The target is the phosphocarrier protein HPr: MPEIKVRIASPVGLHARPASQFVKAAARHGGPVSIARPGAEPVDARSMLSVLSLAIGHGEEVVITAEGDNADATLAELSRLVSTADA

The starting binder is an antibody Fv: VH: QVQLVESGGGVVQPGGSLRLSCAASGFTFSKYNMHWVRQVPGKGLEWVAIIMKIGGPQYYADSVQGRFTISRDNSKKTLFLRMNSLRAEDTAVYYCAKGAPGKIYMDYWGQGTLVTVSS VL: DIQMTQSPSTLSASVGDRVTITCRASQGIFDNLAWYQQKPGKAPKLLIYKASNLQSGVPSRFSGSGSGTEFTLTITSLQPEDFATYYCQQDRNFVTFGQGTKVEIK

Predicted complex (target, then binder):
Amino acid sequence: MPEIKVRIASPVGLHARPASQFVKAAARHGGPVSIARPGAEPVDARSMLSVLSLAIGHGEEVVITAEGDNADATLAELSRLVSTADA
Amino acid sequence: QVQLVESGGGVVQPGGSLRLSCAASGFTFSKYNMHWVRQVPGKGLEWVAIIMKIGGPQYYADSVQGRFTISRDNSKKTLFLRMNSLRAEDTAVYYCAKGAPGKIYMDYWGQGTLVTVSS
Amino acid sequence: DIQMTQSPSTLSASVGDRVTITCRASQGIFDNLAWYQQKPGKAPKLLIYKASNLQSGVPSRFSGSGSGTEFTLTITSLQPEDFATYYCQQDRNFVTFGQGTKVEIK
Repeated sequence: MPEIKVRIASPVGLHARPASQFVKAAARHGGPVSIARPGAEPVDARSMLSVLSLAIGHGEEVVITAEGDNADATLAELSRLVSTADA
Repeated sequence: QVQLVESGGGVVQPGGSLRLSCAASGFTFSKYNMHWVRQVPGKGLEWVAIIMKIGGPQYYADSVQGRFTISRDNSKKTLFLRMNSLRAEDTAVYYCAKGAPGKIYMDYWGQGTLVTVSS
Repeated sequence: DIQMTQSPSTLSASVGDRVTITCRASQGIFDNLAWYQQKPGKAPKLLIYKASNLQSGVPSRFSGSGSGTEFTLTITSLQPEDFATYYCQQDRNFVTFGQGTKVEIK
């Protein structure tokens, strides 16, 4: 199962507009997408409140997992989205 | 056993304020997301608000945004709902609910407290 | 805003019947759906989470199915304690409930 570890560049962390953009991008994937704090239970990355429940701050690391066709491309898009400081 | 006990309901005039409390026991309170959900007598359920575990961020339904404030005191294992600028349509039974571990859906509910907004 | 529409609104059935309740979402919610049972004067009780997973302590006669926009709760042999109102709930985008389905005796 493809996964990627990435550090959140957004100054507000994975909240507000950055979280909304992330969830929207995850929801376009044709299969499950999960996000977790390292070593913790994953949540559905396609669910807004689930992502917000992680309370991920600026500079914190997350693990993103995707299943199904085009999972690698989805992970690359999601990684770029959260690791770009101008996001 | 998980228990959630709501209190603070009553009769209040439109434009008034009220604070609800929910006493929690039987679980590590700070580890779970907590919700308020309301139900007009004889009608369906309406989600009101969530406060994330550990005293994290709060989120609200559009119908109460700006008027209601959800908060928690983890040391006293108590959830609160401060309701300001109350309207007739806020009349309902208010339930306190516990999120399932790491999840949004609600695995345990209190018995509710009635709020009546009438002149 | 994701609206959840249940059908039917009221259902009359006898003990032993197979009962099917449908919940339809206005947008895709994947498997982010839960089912609750509520008896008169009582709080809701969780039955099904993630569309098809049975909550601990819930009888196996209850089952859930579906994904995307259409979901079904099935009771395969209705018991006297199953006469109640059932609600579906999505949590893909905040939280909304269906309007409820009341299951009544005949």

The site centers on a helical stretch of HPr, where M48, L49 and L52 offer a greasy surface alongside S50 and S53. Leading into it is a more polar loop that includes E41, P42, D44, R46 and S47. Antibody residues are labeled heavy-chain or light-chain and numbered sequentially along each chain, without an antibody numbering scheme. All structures and binding effects here are computed, not measured.

We begin with heavy-chain K103→R, at a CDR-H3 lysine that only grazes HPr's P42. The variant is predicted to match its parent, meaning the best design so far, and is set aside. Arginine hydrogen-bonds to the backbone of P42, but that bond may do little more than replace one to water.

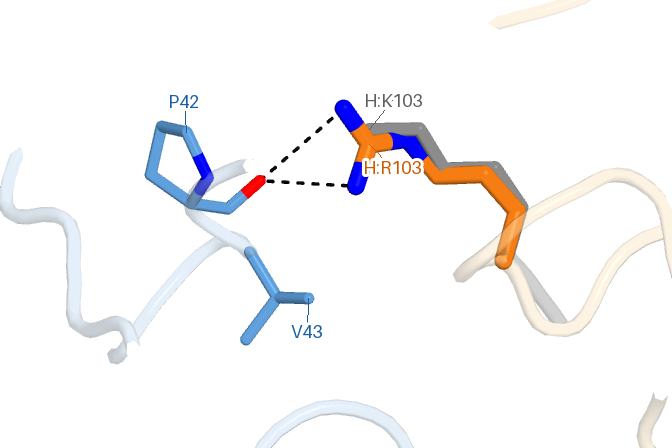
Heavy-chain K103→R near HPr's P42 and V43, with the old side chain gray, the new one orange and target residues blue. Here and below, any dashes link polar atoms that lie close in one sampled model; the discussion ignores those that don't recur across predictions.

Heavy-chain Y59→D and K103→L replace a tyrosine lying against HPr's L49 and L52 and that same lysine. With both installed, the binder is expected to be far inferior, and the parent stays. No reliable pose emerges. A charge beside two leucines is a plausible cause, though the mutations aren't separated.

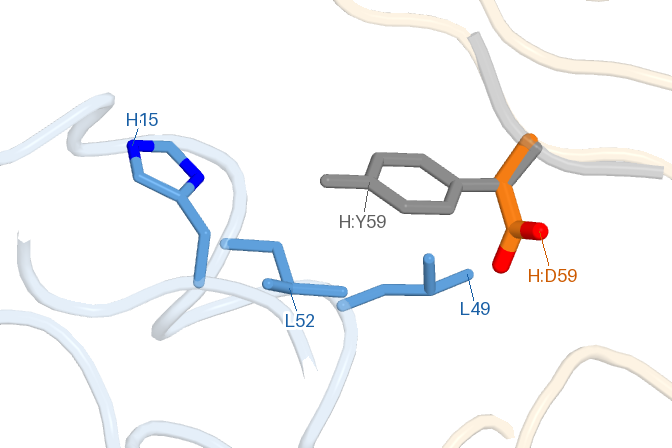
Heavy-chain Y59→D, laid onto the parent's pose, with HPr's H15, L49 and L52.

Heavy-chain N33→H changes a residue that brushes HPr's S53, and heavy-chain I54→R one with no steady contact. The pair is a predicted gain for binding and becomes the parent. Histidine packs against S53, the arginine finds no lasting partner, and heavy-chain M52 loses touch with L49. The ring may fill space better than asparagine, but neither mutation is tested alone.

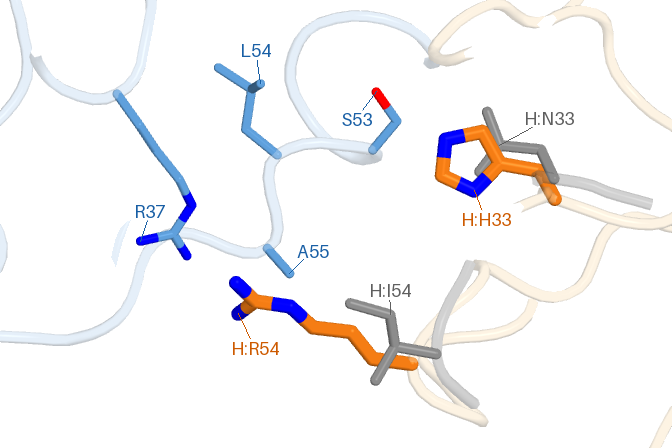
Heavy-chain N33→H and I54→R with HPr's R37, S53, L54 and A55.

Light-chain N32→L replaces a CDR-L1 asparagine that hydrogen-bonds to HPr's D44. The variant gains predicted affinity and is carried forward. Leucine rests against D44 and S47, while light-chain R92 loses its hydrogen bond to the backbone of HPr's R46. A snug fit seems worth more here than those bonds, perhaps because polar groups must shed water before they can pair.

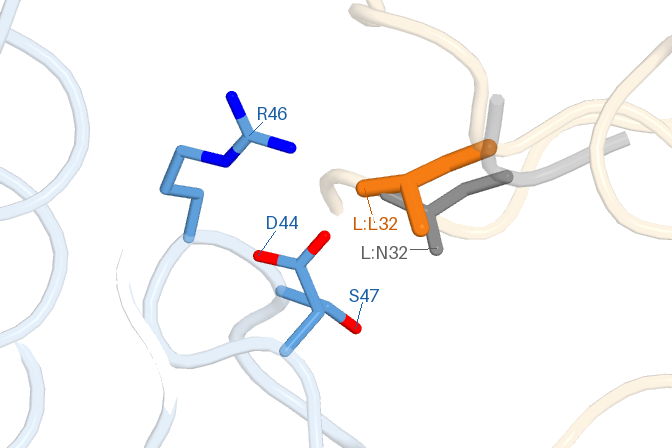
Light-chain N32→L with HPr's D44, R46 and S47.

Next come heavy-chain M52→F, where methionine touches HPr's L52 and S53, and heavy-chain G102→N, where glycine skims V43. The modelled variant engages the target more strongly than the parent and takes its place. Phenylalanine keeps both contacts and recovers L49. Asparagine leans on E41 and hydrogen-bonds to the backbone of E41 and P42. Broader coverage of the helix, a new hold on the loop, or both could explain the gain.

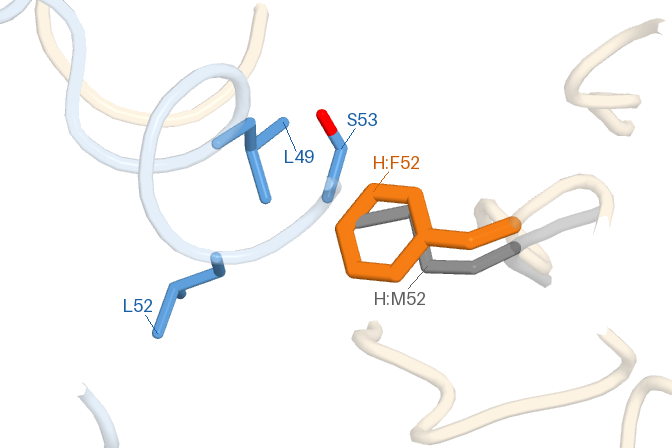
Heavy-chain M52→F with HPr's L49, L52 and S53.

Light-chain F30→W and D31→N enlarge a ring lying on HPr's A27 and R46 and remove a negative charge near its D44. The binder carrying them is predicted to underperform the parent by a wide margin, so both are dropped. Tryptophan touches the same two residues, and asparagine just reaches R46. These contacts don't explain the loss, especially as removing a like charge would normally help.

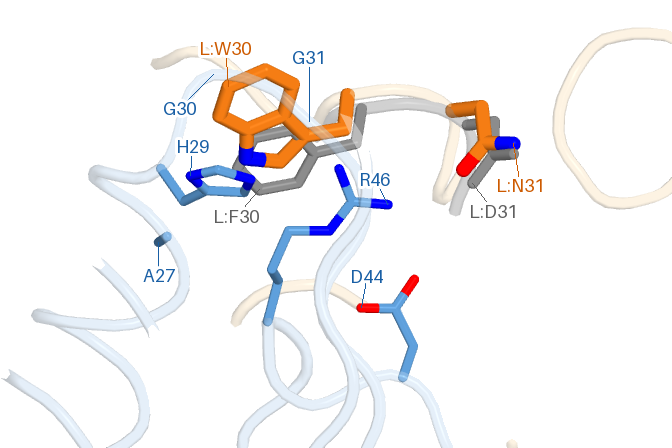
Light-chain F30→W and D31→N with nearby HPr residues, including A27, D44 and R46.

In CDR-L3, light-chain R92→S alters a residue whose backbone hydrogen-bonds to that of HPr's M48, and light-chain F94→I replaces a ring resting on L49. With these installed, the computed binder is inferior and is not kept. The backbone bond survives, but isoleucine hardly reaches L49, and heavy-chain I50 loses its own contact there. Looser packing around L49 is the likely cost.

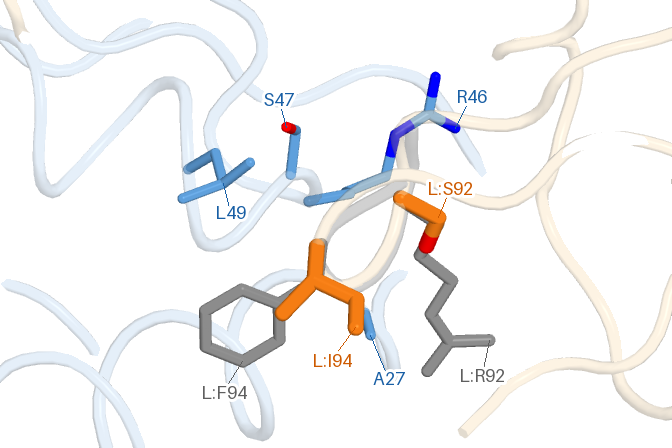
Light-chain R92→S and F94→I with HPr's A27, R46, S47 and L49.

Heavy-chain I104→T changes a side chain that sits against HPr's L49 and S50. It is a predicted loss for binding, so isoleucine stays. Threonine holds L49 but lets go of S50, and a new contact between light-chain F94 and HPr's L52 does not make up for it. The position appears to need more nonpolar bulk than threonine offers.

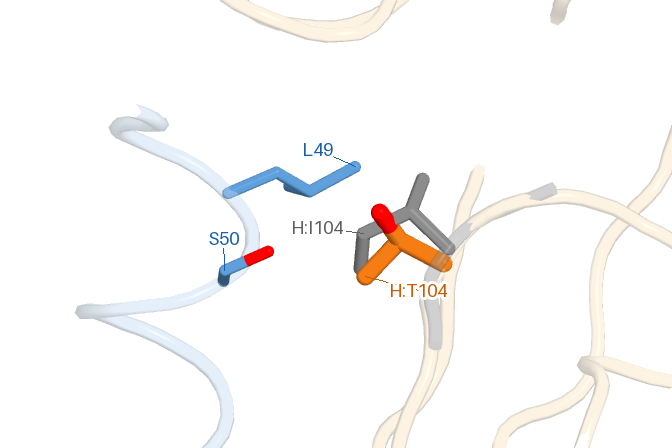
Heavy-chain I104→T with HPr's L49 and S50.

Light-chain N93→Y puts a ring where asparagine only brushes HPr's M48. The variant keeps about the same predicted affinity, leaving the parent in place. Tyrosine does settle against M48, so added contact need not bring added benefit.

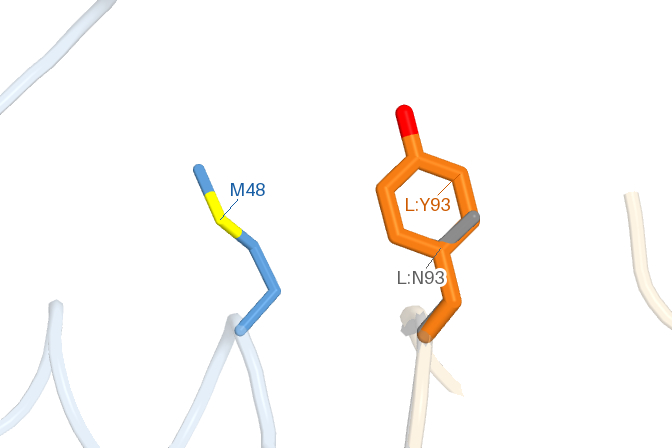
Light-chain N93→Y with HPr's M48.

Light-chain R92→A trims the residue that pairs backbone to backbone with HPr's M48. The modelled variant engages the target about as strongly as the parent and is not adopted. Alanine makes the same bond, which needs no side chain. This suggests that light-chain F94→I was the costly half of the earlier CDR-L3 pair.

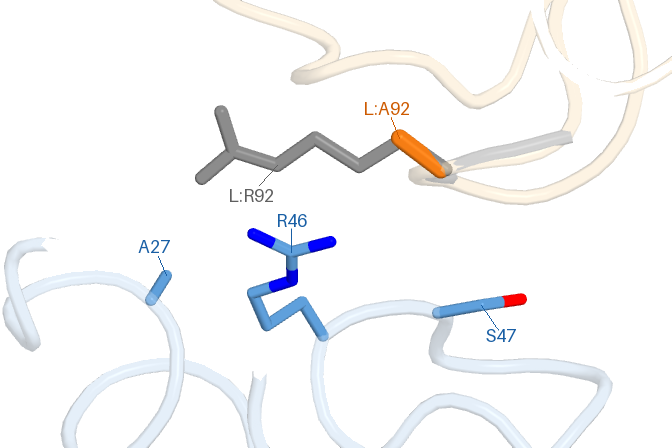
Light-chain R92→A with HPr's A27, R46 and S47.

Heavy-chain G99→A and K103→R alter two CDR-H3 residues with no steady target contact in the current parent. The binder carrying them is predicted to match that parent, which remains. Alanine finds no partner and arginine only skims HPr's P42, so the interface probably changes little.

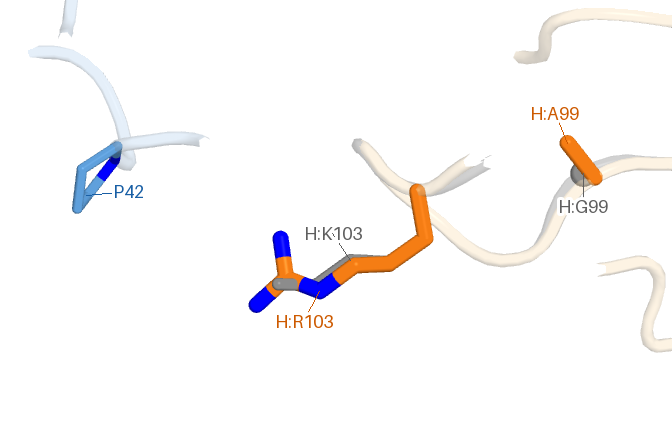
Heavy-chain G99→A and K103→R with HPr's P42.

Heavy-chain F52→I replaces the ring spanning HPr's L49, L52 and S53, while light-chain L32→W replaces the leucine on D44 and S47. With both installed, the binder is expected to be much weaker and is discarded. It cannot be placed on the target with confidence. Lost helix coverage and crowding at the loop are both possible causes.

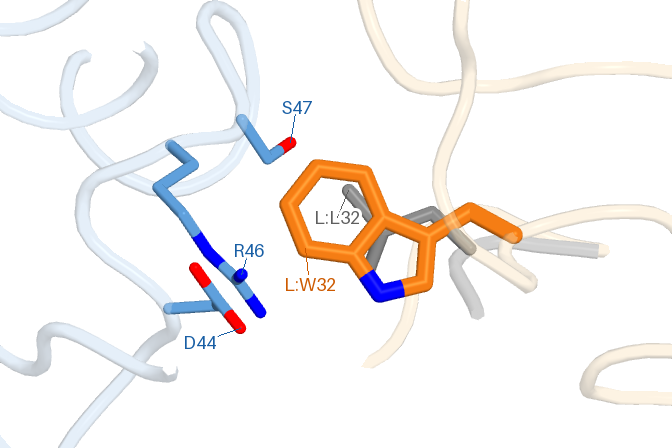
Light-chain L32→W with HPr's D44, R46 and S47.

Heavy-chain Y59→F removes a hydroxyl from the ring on HPr's L49 and L52, and heavy-chain I104→K swaps out the isoleucine on L49 and S50. Together they are a large predicted loss for binding, and neither is kept. There is no dependable pose to inspect. Lysine is the likelier culprit, since burying a charge is costly and even threonine fares poorly there.

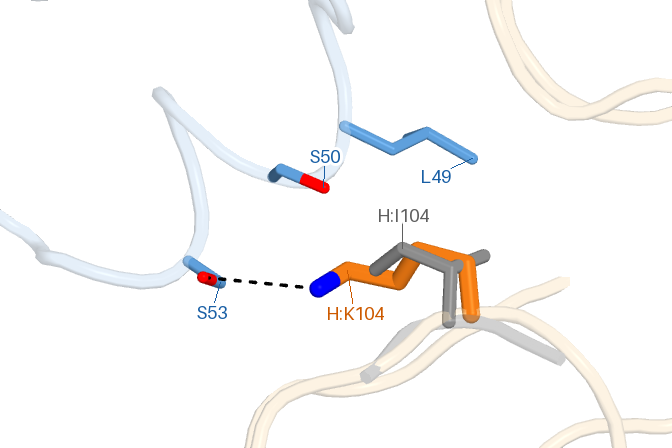
Heavy-chain I104→K with HPr's L49, S50 and S53.

Light-chain L32→Y and N93→V change the leucine against HPr's D44 and S47 and the asparagine near M48. Predicted affinity falls sharply, and the parent stands. Tyrosine contacts D44, R46 and S47 and hydrogen-bonds to R46, while valine hardly meets M48. Across the interface, heavy-chain H33 loses S53 and heavy-chain I104 loses S50. Light-chain D31 also parts from D44. The larger ring may lever the antibody away from the helix, which would fit the tryptophan result, though neither ring is tested alone.

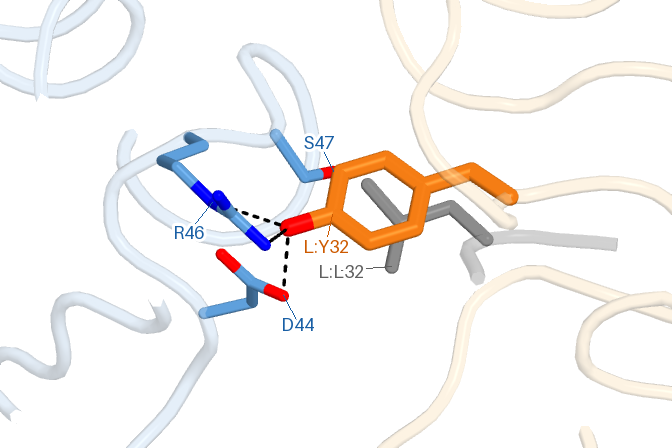
Light-chain L32→Y with HPr's D44, R46 and S47.

Heavy-chain Y59→N shrinks the residue on HPr's L49 and L52, and light-chain N93→M lengthens the one grazing M48. The modelled variant engages the target about as strongly as the parent, which is retained. Asparagine keeps L49 but not L52, and methionine lies against M48. Either the ring is dispensable or the two mutations offset each other.

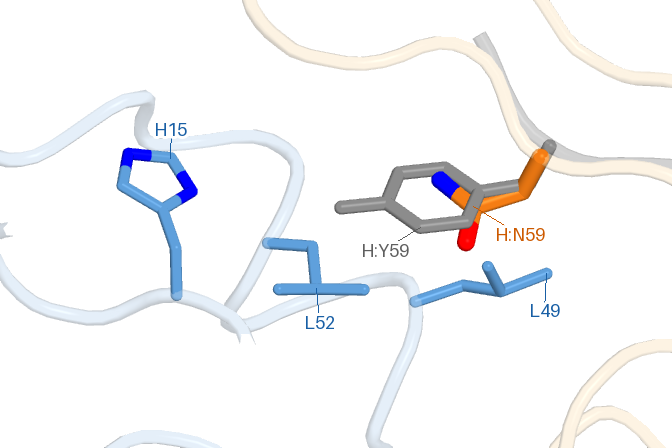
Heavy-chain Y59→N with HPr's H15, L49 and L52.

The best design carries heavy-chain N33→H, M52→F, I54→R and G102→N, plus light-chain N32→L. It is predicted to bind far better than the start, with a confidently modelled interface.

Its sequence is: VH: QVQLVESGGGVVQPGGSLRLSCAASGFTFSKYHMHWVRQVPGKGLEWVAIIFKRGGPQYYADSVQGRFTISRDNSKKTLFLRMNSLRAEDTAVYYCAKGAPNKIYMDYWGQGTLVTVSS VL: DIQMTQSPSTLSASVGDRVTITCRASQGIFDLLAWYQQKPGKAPKLLIYKASNLQSGVPSRFSGSGSGTEFTLTITSLQPEDFATYYCQQDRNFVTFGQGTKVEIK

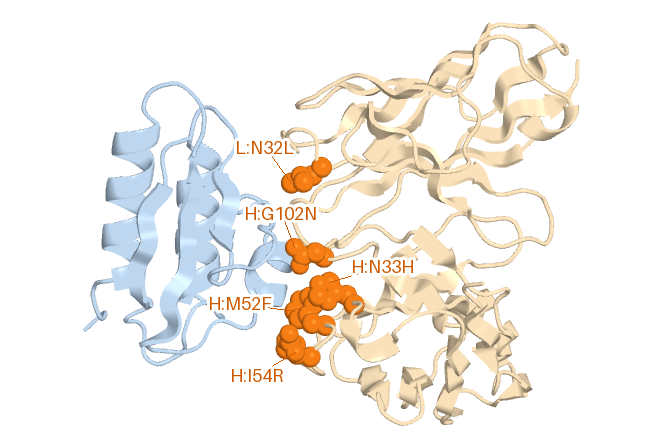
The whole final complex, with HPr pale blue, the binder pale orange and side chains that differ from the start as orange spheres.

The predictions favor, above all, a nonpolar enclosure for HPr's L49, built from heavy-chain I50, F52, Y59 and I104 and light-chain F94. Isoleucine at heavy-chain 104 and probably the rings at heavy-chain 52 and light-chain 94 are worth preserving, while heavy-chain 59 may accept a smaller neutral residue. Along HPr's loop, they favor a medium-sized nonpolar side chain, leucine, at light-chain 32. Heavy-chain N102, bonding to the loop's backbone, and heavy-chain H33, against S53, also look useful, though each arrives with a second mutation.

Light-chain 92 seems to contribute through its backbone, and extra contacts from light-chain 93 or heavy-chain 103 bring no predicted gain. The changes to avoid, judging mostly from paired mutations, are charges or thinner packing around HPr's L49, large rings at light-chain 32, and the light-chain F30→W and D31→N combination.